# Editing a minibinder against a bacterial proline dipeptidase

Target, a proline dipeptidase from Bacteria candidate phyla (possibly a single domain): MIDWGVRYKGYVSDMTRTIAIGKPPSRLIKIYEIVREAQTLACEKAKAGMTGAELDAICRDYISQKGFGKYFIHSTGHGIGMEIHELPVIAPKHNAPLPVGSVITCEPGIYIPNLGGARIEDSLVLTAKGAINLSKMVSKKLLVL

Starting binder, 63 residues: VVMIILSGLMYLEVKNARKLPNGRYLLTMKAAFVYDEDDDDDTPRIYQIEVDKNGRAYLVSVQ

Modelled complex:
């Protein structure tokens, strides 16, 4: 895994994409598609005033409904900013509303031991009406090389 | 098959990959990363990265 995230002018704007080298078996394609749909749903529904728990549930409930909940082993995301001390967490039981102007990640993943995994991450700026997706320009189609 | 998770990106366009004799893959990609010690320049650059069978990446060049 390549991770070169660094703070940039007061916050880290961060993106993750998953690619395949070689033809993935159908089960890896399935988990990739599930991650992509969960992530896309959450990015489309995110807005200020939602709690971390509510936003996390979009991803977690979808992935669990598809049968892969036990393989989603981390939070959906977290806040990005200059003051890391009070960064919000996008996870169950985090019930404080997210304020307008919050910058958060949306990064669900599924990881199956001895098979492989996928994660897709966008950075979002929350507004009263929705979210500005800082990562929107980069395709989420599974690239197979 | 190797599933490769690329994090820390601001922009990504994968150009190609080829298998090397040692079993690694060489990725060529146009990318911008948040990592930048010089300035706020987020202009995408061309990276060549080797990836091993465990998904670990090694930077080869930046253009």
């Amino acid at each position: 895994m390549i991770d070169w995230g660094v703070r940039y002018k007061g916050y880290v704007s961060d993106m993750t994409r998953t690619i395949a080298i070689g033809k993935p078996p159908s089960r890896l394609i399935k988990i990739y598609e599930i991650v992509r749909e969960a992530q896309t749903l959450a990015c489309e529904k995110a807005k200020a005033g939602m709690t971390g728990a509510e936003l996390d549930a979009i991803c977690r409930d979808y992935i669990s409904q598809k049968g892969f909940g036990k393989y989603f082993i981390h939070s959906t995301g977290h806040g990005i900013g200059m003051e890391i001390h009070e960064l919000p967490v996008i996870a169950p039981k985090h019930n404080a509303p997210l304020p307008v102007g919050s910058v958060i990640t949306c990064e669900p993943g599924i990881y199956i031991p001895n098979l492989g995994g996928a994660r897709i991450e966008d950075s979002l700026v929350l507004t009263a009406k929705g979210a500005i997706n800082l990562s929107k320009m980069v395709s989420k189609k599974l690239l197979v090389l | 098959v190797v599933m490769i998770i690329l994090s820390g990106l601001m922009y990504l366009e994968v150009k190609n990959a080829r298998k090397l004799p040692n079993g690694r893959y060489l990725l060529t990609m146009k990318a911008a990363f948040v990592y930048d010690e010089d300035d706020d320049d987020d202009t995408p650059r061309i990276y060549q990265i080797e990836v091993d069978k465990n998904g670990r990446a090694y930077l080869v060049s930046v253009q």

The site centred on the target's strand from Met15 to Ile21, with loops at either end. Nearby lay helical Leu28, loop residue Val138, and strand residues including Tyr111, Arg119, Leu143 and Leu145. Binding was never measured; all structures and outcomes here came from computational prediction.

Each variant was built on, and compared with, the best design up to that point, called the parent. All edits were in the binder.

## G8A, Y47L and L59P

The variant carrying G8A, Y47L and L59P was predicted to lower affinity and was dropped. The edits fell in the binder's first, third and fourth strands. Neither the starting design nor this variant could be placed reliably on the target, so contacts offered no explanation. Proline generally disrupts strands, but L59P was not tested alone.

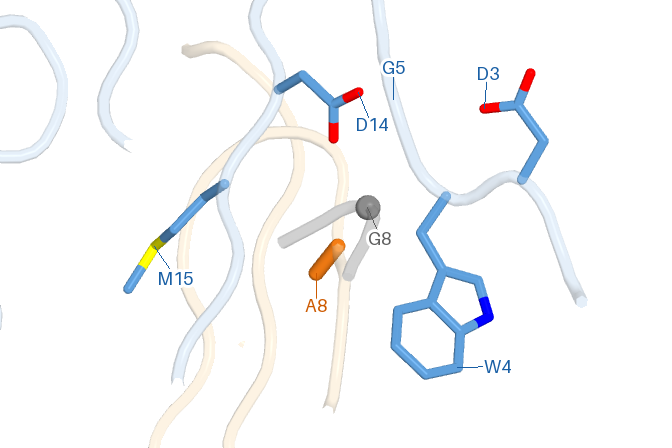
G8A near target Asp14 and Met15, with the old side chain gray, the new one orange and target residues blue. Throughout, dashed lines are the polar contacts of just the one model drawn; the discussion ignores those that don't recur across predictions.

## I4V

The I4V variant was predicted to bind far more tightly and became the parent. Where there had been no dependable pose, binder Val4 now hydrogen-bonded backbone to backbone with target Ile19 and packed against Ile19 and Ile21. Valine keeps isoleucine's strand-favoring branched shape but is one carbon smaller, which probably let the binder's first strand settle against the target's.

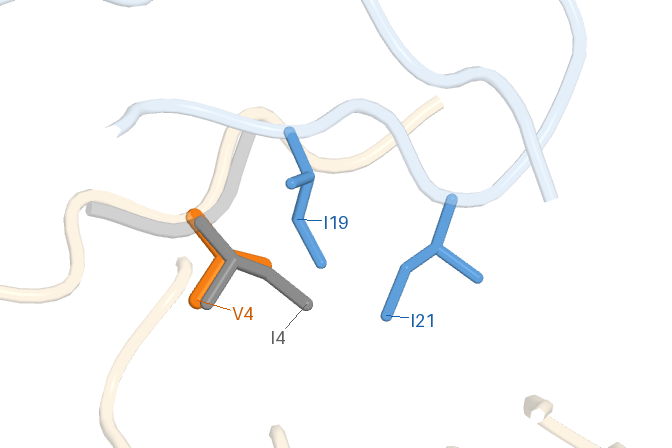
I4V with target Ile19 and Ile21.

## Y11K

For Y11K, predicted binding was greatly weakened, and the parent stayed. Binder Tyr11, in the first strand, had only grazed target Met15, yet with lysine the model no longer found a convincing pose. So light a contact hardly explained the loss; the ring may have helped support the binder's own strand.

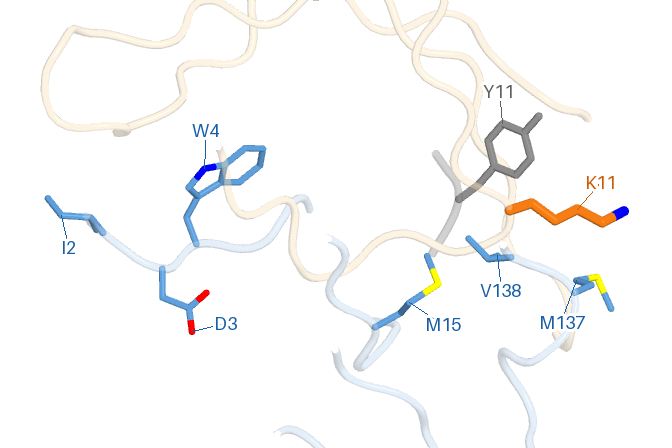
Y11K near target Met15, Met137 and Val138.

## V1F, M10R and Y47R

Together, V1F, M10R and Y47R were predicted to enhance affinity, and all were carried forward. At the binder's N-terminus, Val1 had lain against the target loop from Gly22 to Pro25. Phe1 kept that contact and reached Leu28, while binder Val2 gained packing on target Ile21, and binder Met3 on target Pro24.

Binder Met10 had packed on target Val12, whereas Arg10 only brushed Val12, Ser13 and Met15. Binder position 47 had no lasting target contact either way. A ring suits a nonpolar patch of prolines and leucine, making Phe1 a plausible contributor, though its share was not isolated.

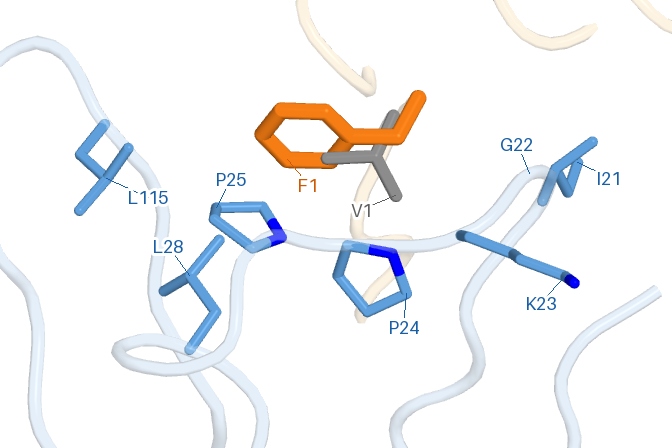
V1F with target Gly22 to Pro25 and Leu28.

## L12A

The L12A variant was expected to bind less tightly than the parent and was set aside. Binder Leu12, in the first strand, had rested on target Arg17, whose long aliphatic stem can serve as a packing surface. Alanine, apparently too short, merely skimmed target Met15 and Val138. New packing of binder Leu6 on target Ile19 did not compensate.

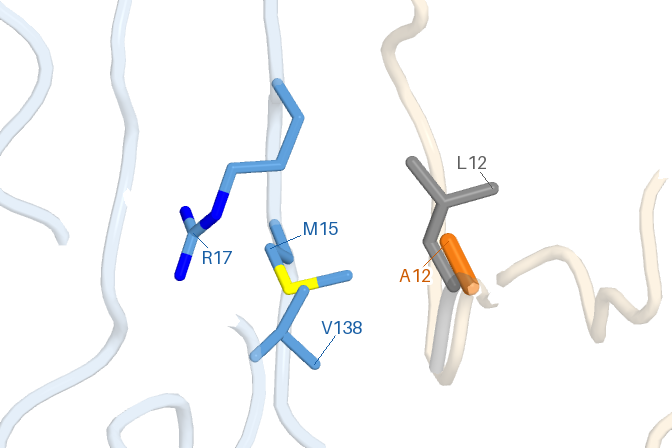
L12A with target Met15, Arg17 and Val138.

## V4S, I5Q and N16K

With V4S, I5Q and N16K, all in the first strand, computed binding fell sharply, and none was kept. Binder Ser4 retained the backbone bond to target Ile19 but lost valine's packing on Ile19 and Ile21. Binder Gln5 exchanged isoleucine's packing on target Thr18, Ala118 and Arg119 for a hydrogen bond to the Gly117 backbone. Binder Lys16 lost asparagine's faint touch on target Leu145.

Binder Val2, Val14 and Ala17 also came off the target's isoleucines, although binder Leu6 gained Ile19. Backbone pairing seemed insufficient without nonpolar packing around it.

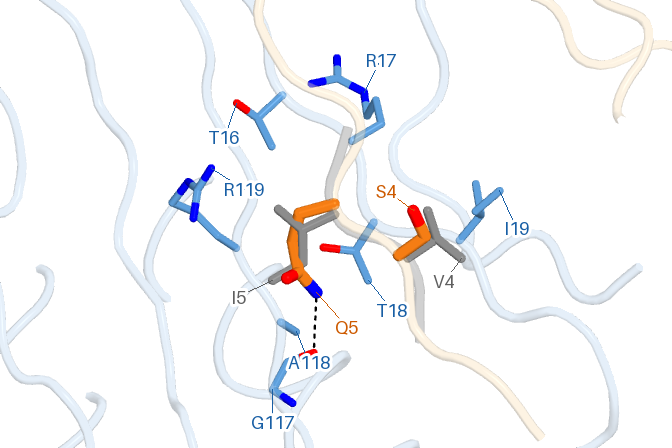
I5Q and V4S with target Thr18, Ile19, Gly117 and Arg119.

## F1Y, V4T and I5K

The F1Y, V4T and I5K variant was predicted to have much lower affinity and was discarded. No reliable pose remained to compare with the parent's. The edits added hydroxyls where binder Phe1 and Val4 had met largely nonpolar surfaces, and put a positive charge where binder Ile5 had packed on target Arg119. Any of these could have been costly.

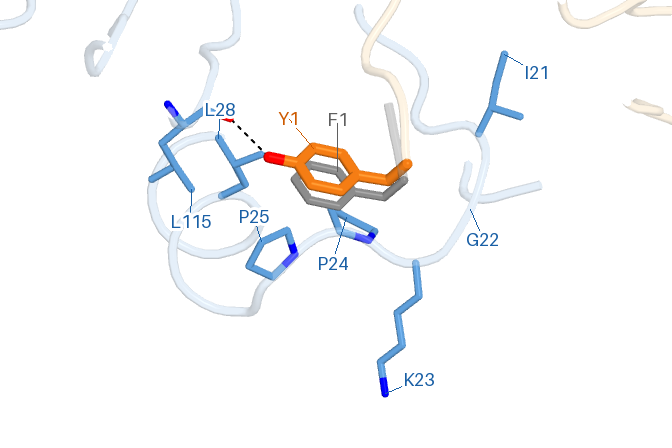
F1Y near target Pro24, Pro25 and Leu28.

## F1Q, S7Q and L12Q

Combining F1Q, S7Q and L12Q gave far weaker modelled binding, so the parent stood. Unlike phenylalanine, binder Gln1 missed target Pro24 and Leu28. In the first strand, binder Ser7 had hydrogen-bonded to target Thr16 and Arg119, and the longer glutamine kept only Arg119. Binder Gln12 lay on target Val138 instead of Arg17.

Binder Met3 and Leu6 found extra packing, but binder Val4 lost its packing on target Ile19, and binder Val34 on target Asp14. The damage was too dispersed to assign to one edit.

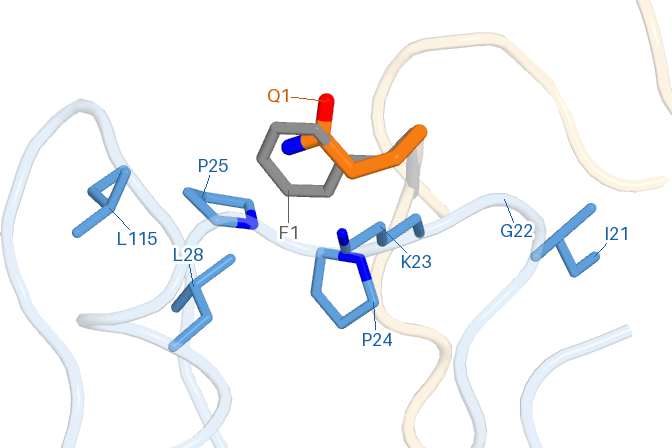
F1Q with target Gly22 to Pro25 and Leu28.

## I5E

For I5E, predicted binding was essentially unchanged, and the parent was retained. Binder Ile5 had packed on target Thr18, Ala118 and Arg119. Glutamate packed on Thr16 and Arg119, hydrogen-bonded to Tyr111 and formed a salt bridge with Arg119, while binder Leu6 gained target Ile19. The polar gains presumably just offset the lost packing and the cost of stripping water from a charge.

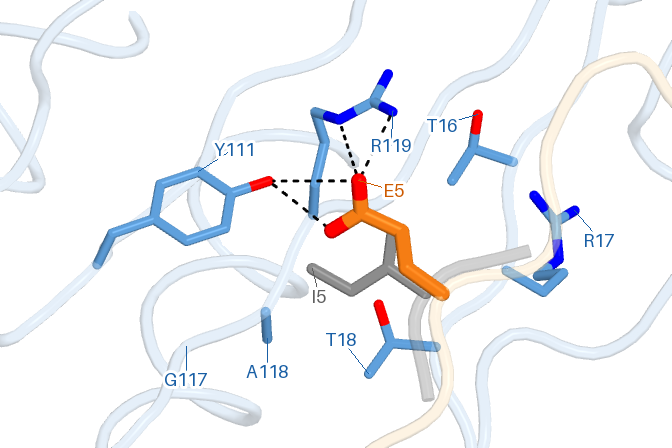
I5E with target Thr16, Thr18, Tyr111 and Arg119.

## L12W

L12W was predicted to lower affinity severely and was not kept. Binder Trp12 preserved leucine's contact with target Arg17 and spread onto Ile19, Val138 and Leu143. Binder Leu6 gained packing on target Ile19, but binder Val14 lost it. The bulky ring may have crowded its neighbor out, so touching more of the target did not mean a better fit.

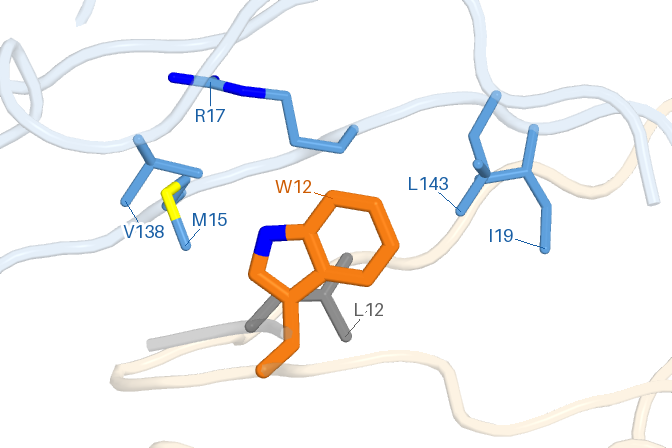
L12W with target Arg17, Ile19, Val138 and Leu143.

## I5E, K30R and D39P

The variant with I5E, K30R and D39P was predicted to bind more tightly and became the parent. Binder Glu5 again replaced isoleucine's packing with contacts to target Thr16, Tyr111 and Arg119, including the salt bridge. Binder positions 30, in the second strand, and 39, in a loop, had no persistent target contact before or after. Binder Tyr11 gained target Met137, and binder Val2 lost its packing on target Ile21.

Since I5E alone had been neutral, the gain probably needed one or both of the other edits. Proline may have stiffened the loop, but the contacts did not settle this.

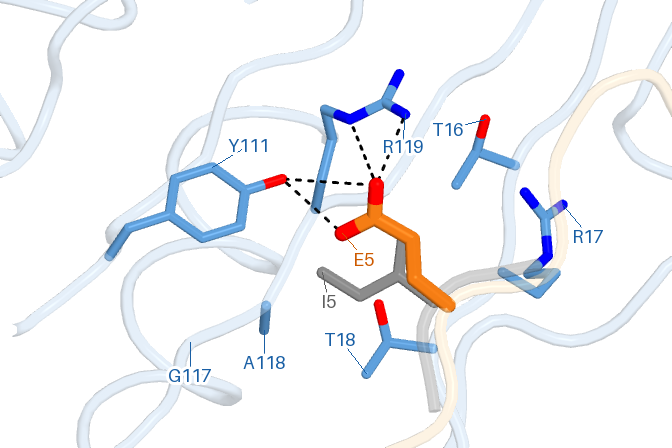
I5E with target Tyr111, Ala118 and Arg119.

## L6I, L12Y and V14A

With the first-strand edits L6I, L12Y and V14A, expected binding dropped steeply, and the variant was abandoned. Binder Ile6 kept leucine's backbone bond to target Arg17 and its packing on Ile19. Binder Tyr12, however, lost Arg17, and binder Ala14 scarcely reached target Ile19, Leu143 and Leu145, the hydrophobic patch that valine had covered.

The pose shifted. Binder Glu5 and Tyr11 picked up some packing, but binder Val4 no longer packed on target Ile19, and binder Ser7 lost its bond to target Arg119. Losing support at positions 12 and 14 may have let the strand slip.

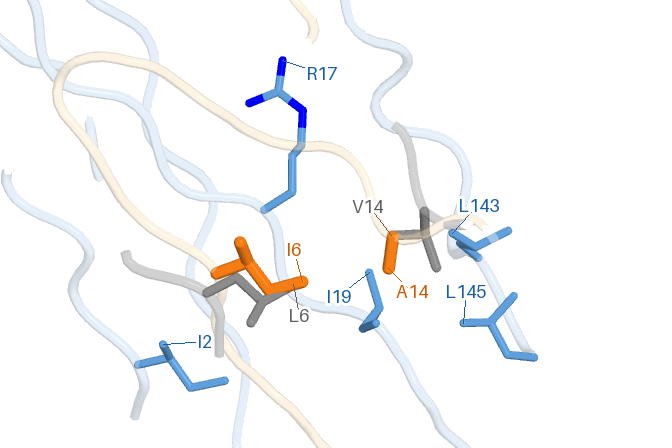
L6I and V14A with target Arg17, Ile19, Leu143 and Leu145.

## V4W and R10W

V4W with R10W was computed to be strongly affinity-lowering and was dropped. Binder Val4 had fitted against target Ile19 and Ile21, while binder Arg10 had only a glancing hold on target Val12, Ser13 and Met15. With both tryptophans, the binder could not be placed with confidence. Crowding at position 4 was a likely cause, since even isoleucine had fared poorly there, though R10W could not be excluded.

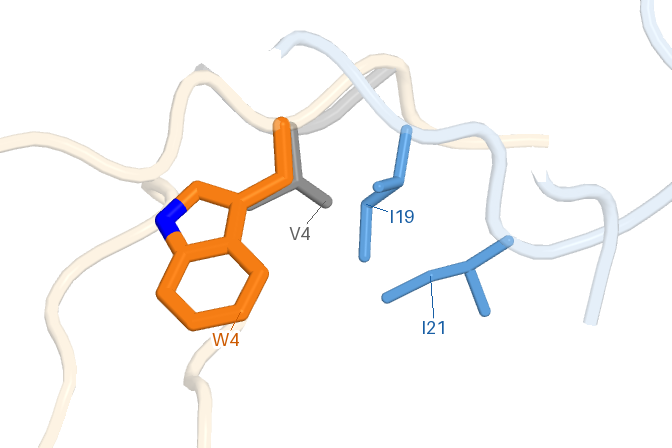
V4W near target Ile19 and Ile21.

## Y11E

The Y11E variant was predicted to bind less tightly, leaving the parent in place. Binder Tyr11 had by now been packing on target Met137 and Val138; glutamate gave these up and only grazed Met15. Binder Val2 regained its packing on target Ile21. With both lysine and glutamate faring worse than tyrosine, the position seemed to prefer a ring to a charge of either sign.

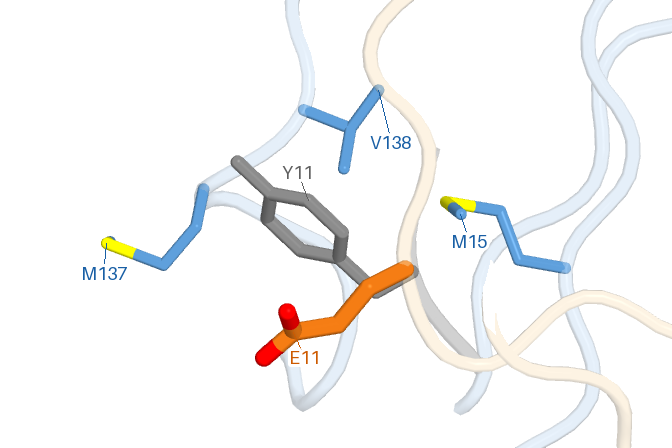
Y11E with target Met15, Met137 and Val138.

## F1V, M3T and L6V

For F1V, M3T and L6V, predicted binding was much weakened, and none was retained. Binder Val1 stayed on the target loop but lost phenylalanine's reach to Leu28. In the first strand, binder Met3 had spanned target Ala20, Pro24 and Leu28, whereas threonine met only Ala20. Binder Val6 kept the backbone bond to target Arg17 but lost leucine's packing on Ile19.

Packing on target Ile21 also passed from binder Val4 to binder Val51. Each edit shortened a side chain, and together they probably left too much nonpolar surface uncovered.

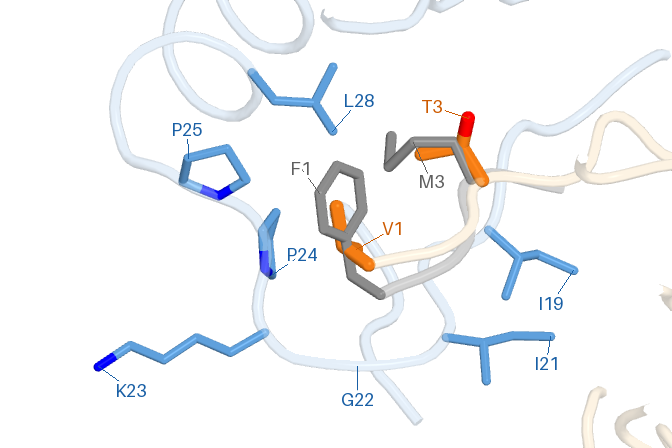
F1V and M3T with target Ala20, Pro24, Pro25 and Leu28.

## V4I and L12Q

V4I with L12Q was predicted to reduce affinity greatly and was discarded. Binder Ile4 kept the backbone bond to target Ile19 and the packing on Ile21, but lost valine's packing on Ile19. Binder Gln12 still lay on target Arg17 and added Val138. The result agreed with the earlier preference for valine at position 4, although swapping leucine for a polar amide may also have hurt.

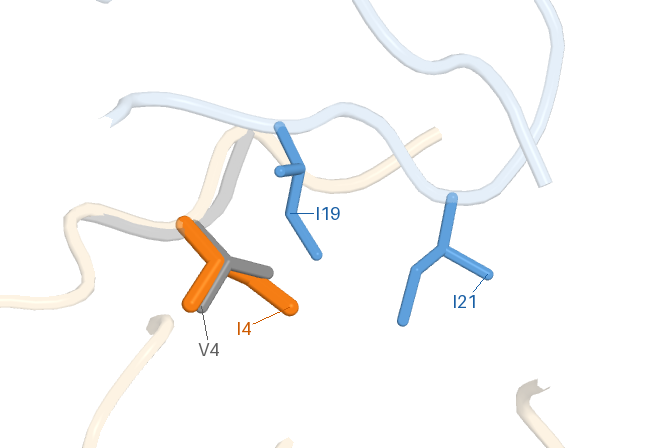
V4I with target Ile19 and Ile21.

## P21S and I49F

The P21S and I49F variant was expected to bind more tightly and became the parent. Neither binder position 21, in a loop, nor 49, in the third strand, held a stable target contact before or after. Binder Val2 regained packing on target Ile21, while binder Tyr11 left target Met137 and Val138. These changes did not clearly explain the gain, which may have arisen within the binder's fold.

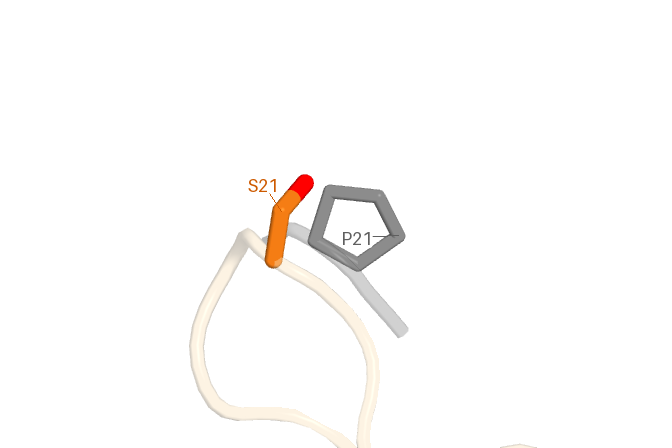
P21S, with no target residue close enough to be drawn.

## N16S

With N16S, computed binding was about the same, and the parent was kept. Asparagine and serine at this first-strand position both made only marginal contact with target Leu145. One small polar side chain apparently served as well as another at the interface's rim.

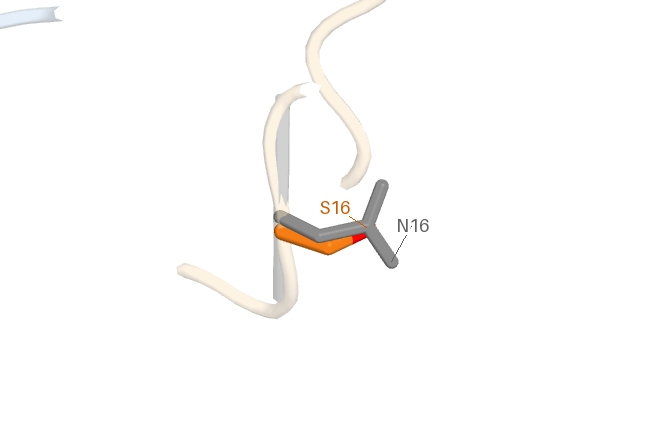
N16S, with no target residue near enough to be shown.

## What this target wants from a binder

The best design overall was the P21S and I49F variant, which also carried V1F, I4V, I5E, M10R, K30R, D39P and Y47R. It had a confidently modelled interface and was predicted to bind far better than the start.

Final sequence: FVMVELSGLRYLEVKNARKLSNGRYLLTMRAAFVYDEDPDDDTPRIRQFEVDKNGRAYLVSVQ

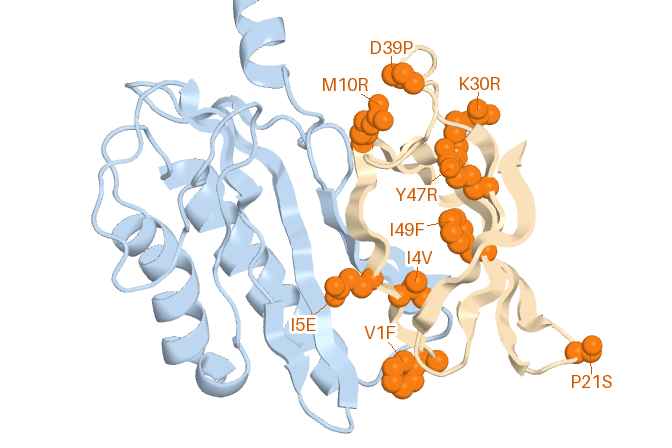
The final complex, with the target pale blue, the binder pale orange and side chains that differ from the start as orange spheres.

The predictions favored a binder strand paired with the target's, through backbone hydrogen bonds from binder Val2 to target Ile21, Val4 to Ile19, Leu6 to Arg17, and Gly8 and Leu9 to Met15.

Around that pairing they favored nonpolar side chains of the right size. The clearest cases were valine at binder position 4, against target Ile19 and Ile21, and leucine at 12, against target Arg17. With support only from combined edits, they also favored long or aromatic nonpolar residues at binder positions 1 and 3 for target Pro24 and Leu28, leucine at 6 for target Ile19, and valine at 14 for target Ile19, Leu143 and Leu145. Binder Ala17, Tyr25, Leu27 and Val51 added cover over the target's isoleucines but were never varied.

Polar groups fitted near target Thr16, Tyr111 and Arg119, where binder Ser7 hydrogen-bonded and glutamate at binder position 5 did about as well as isoleucine. The predictions disfavored a charge at binder position 11, alanine or tryptophan at 12, and every variant that enlarged Val4 or made it polar.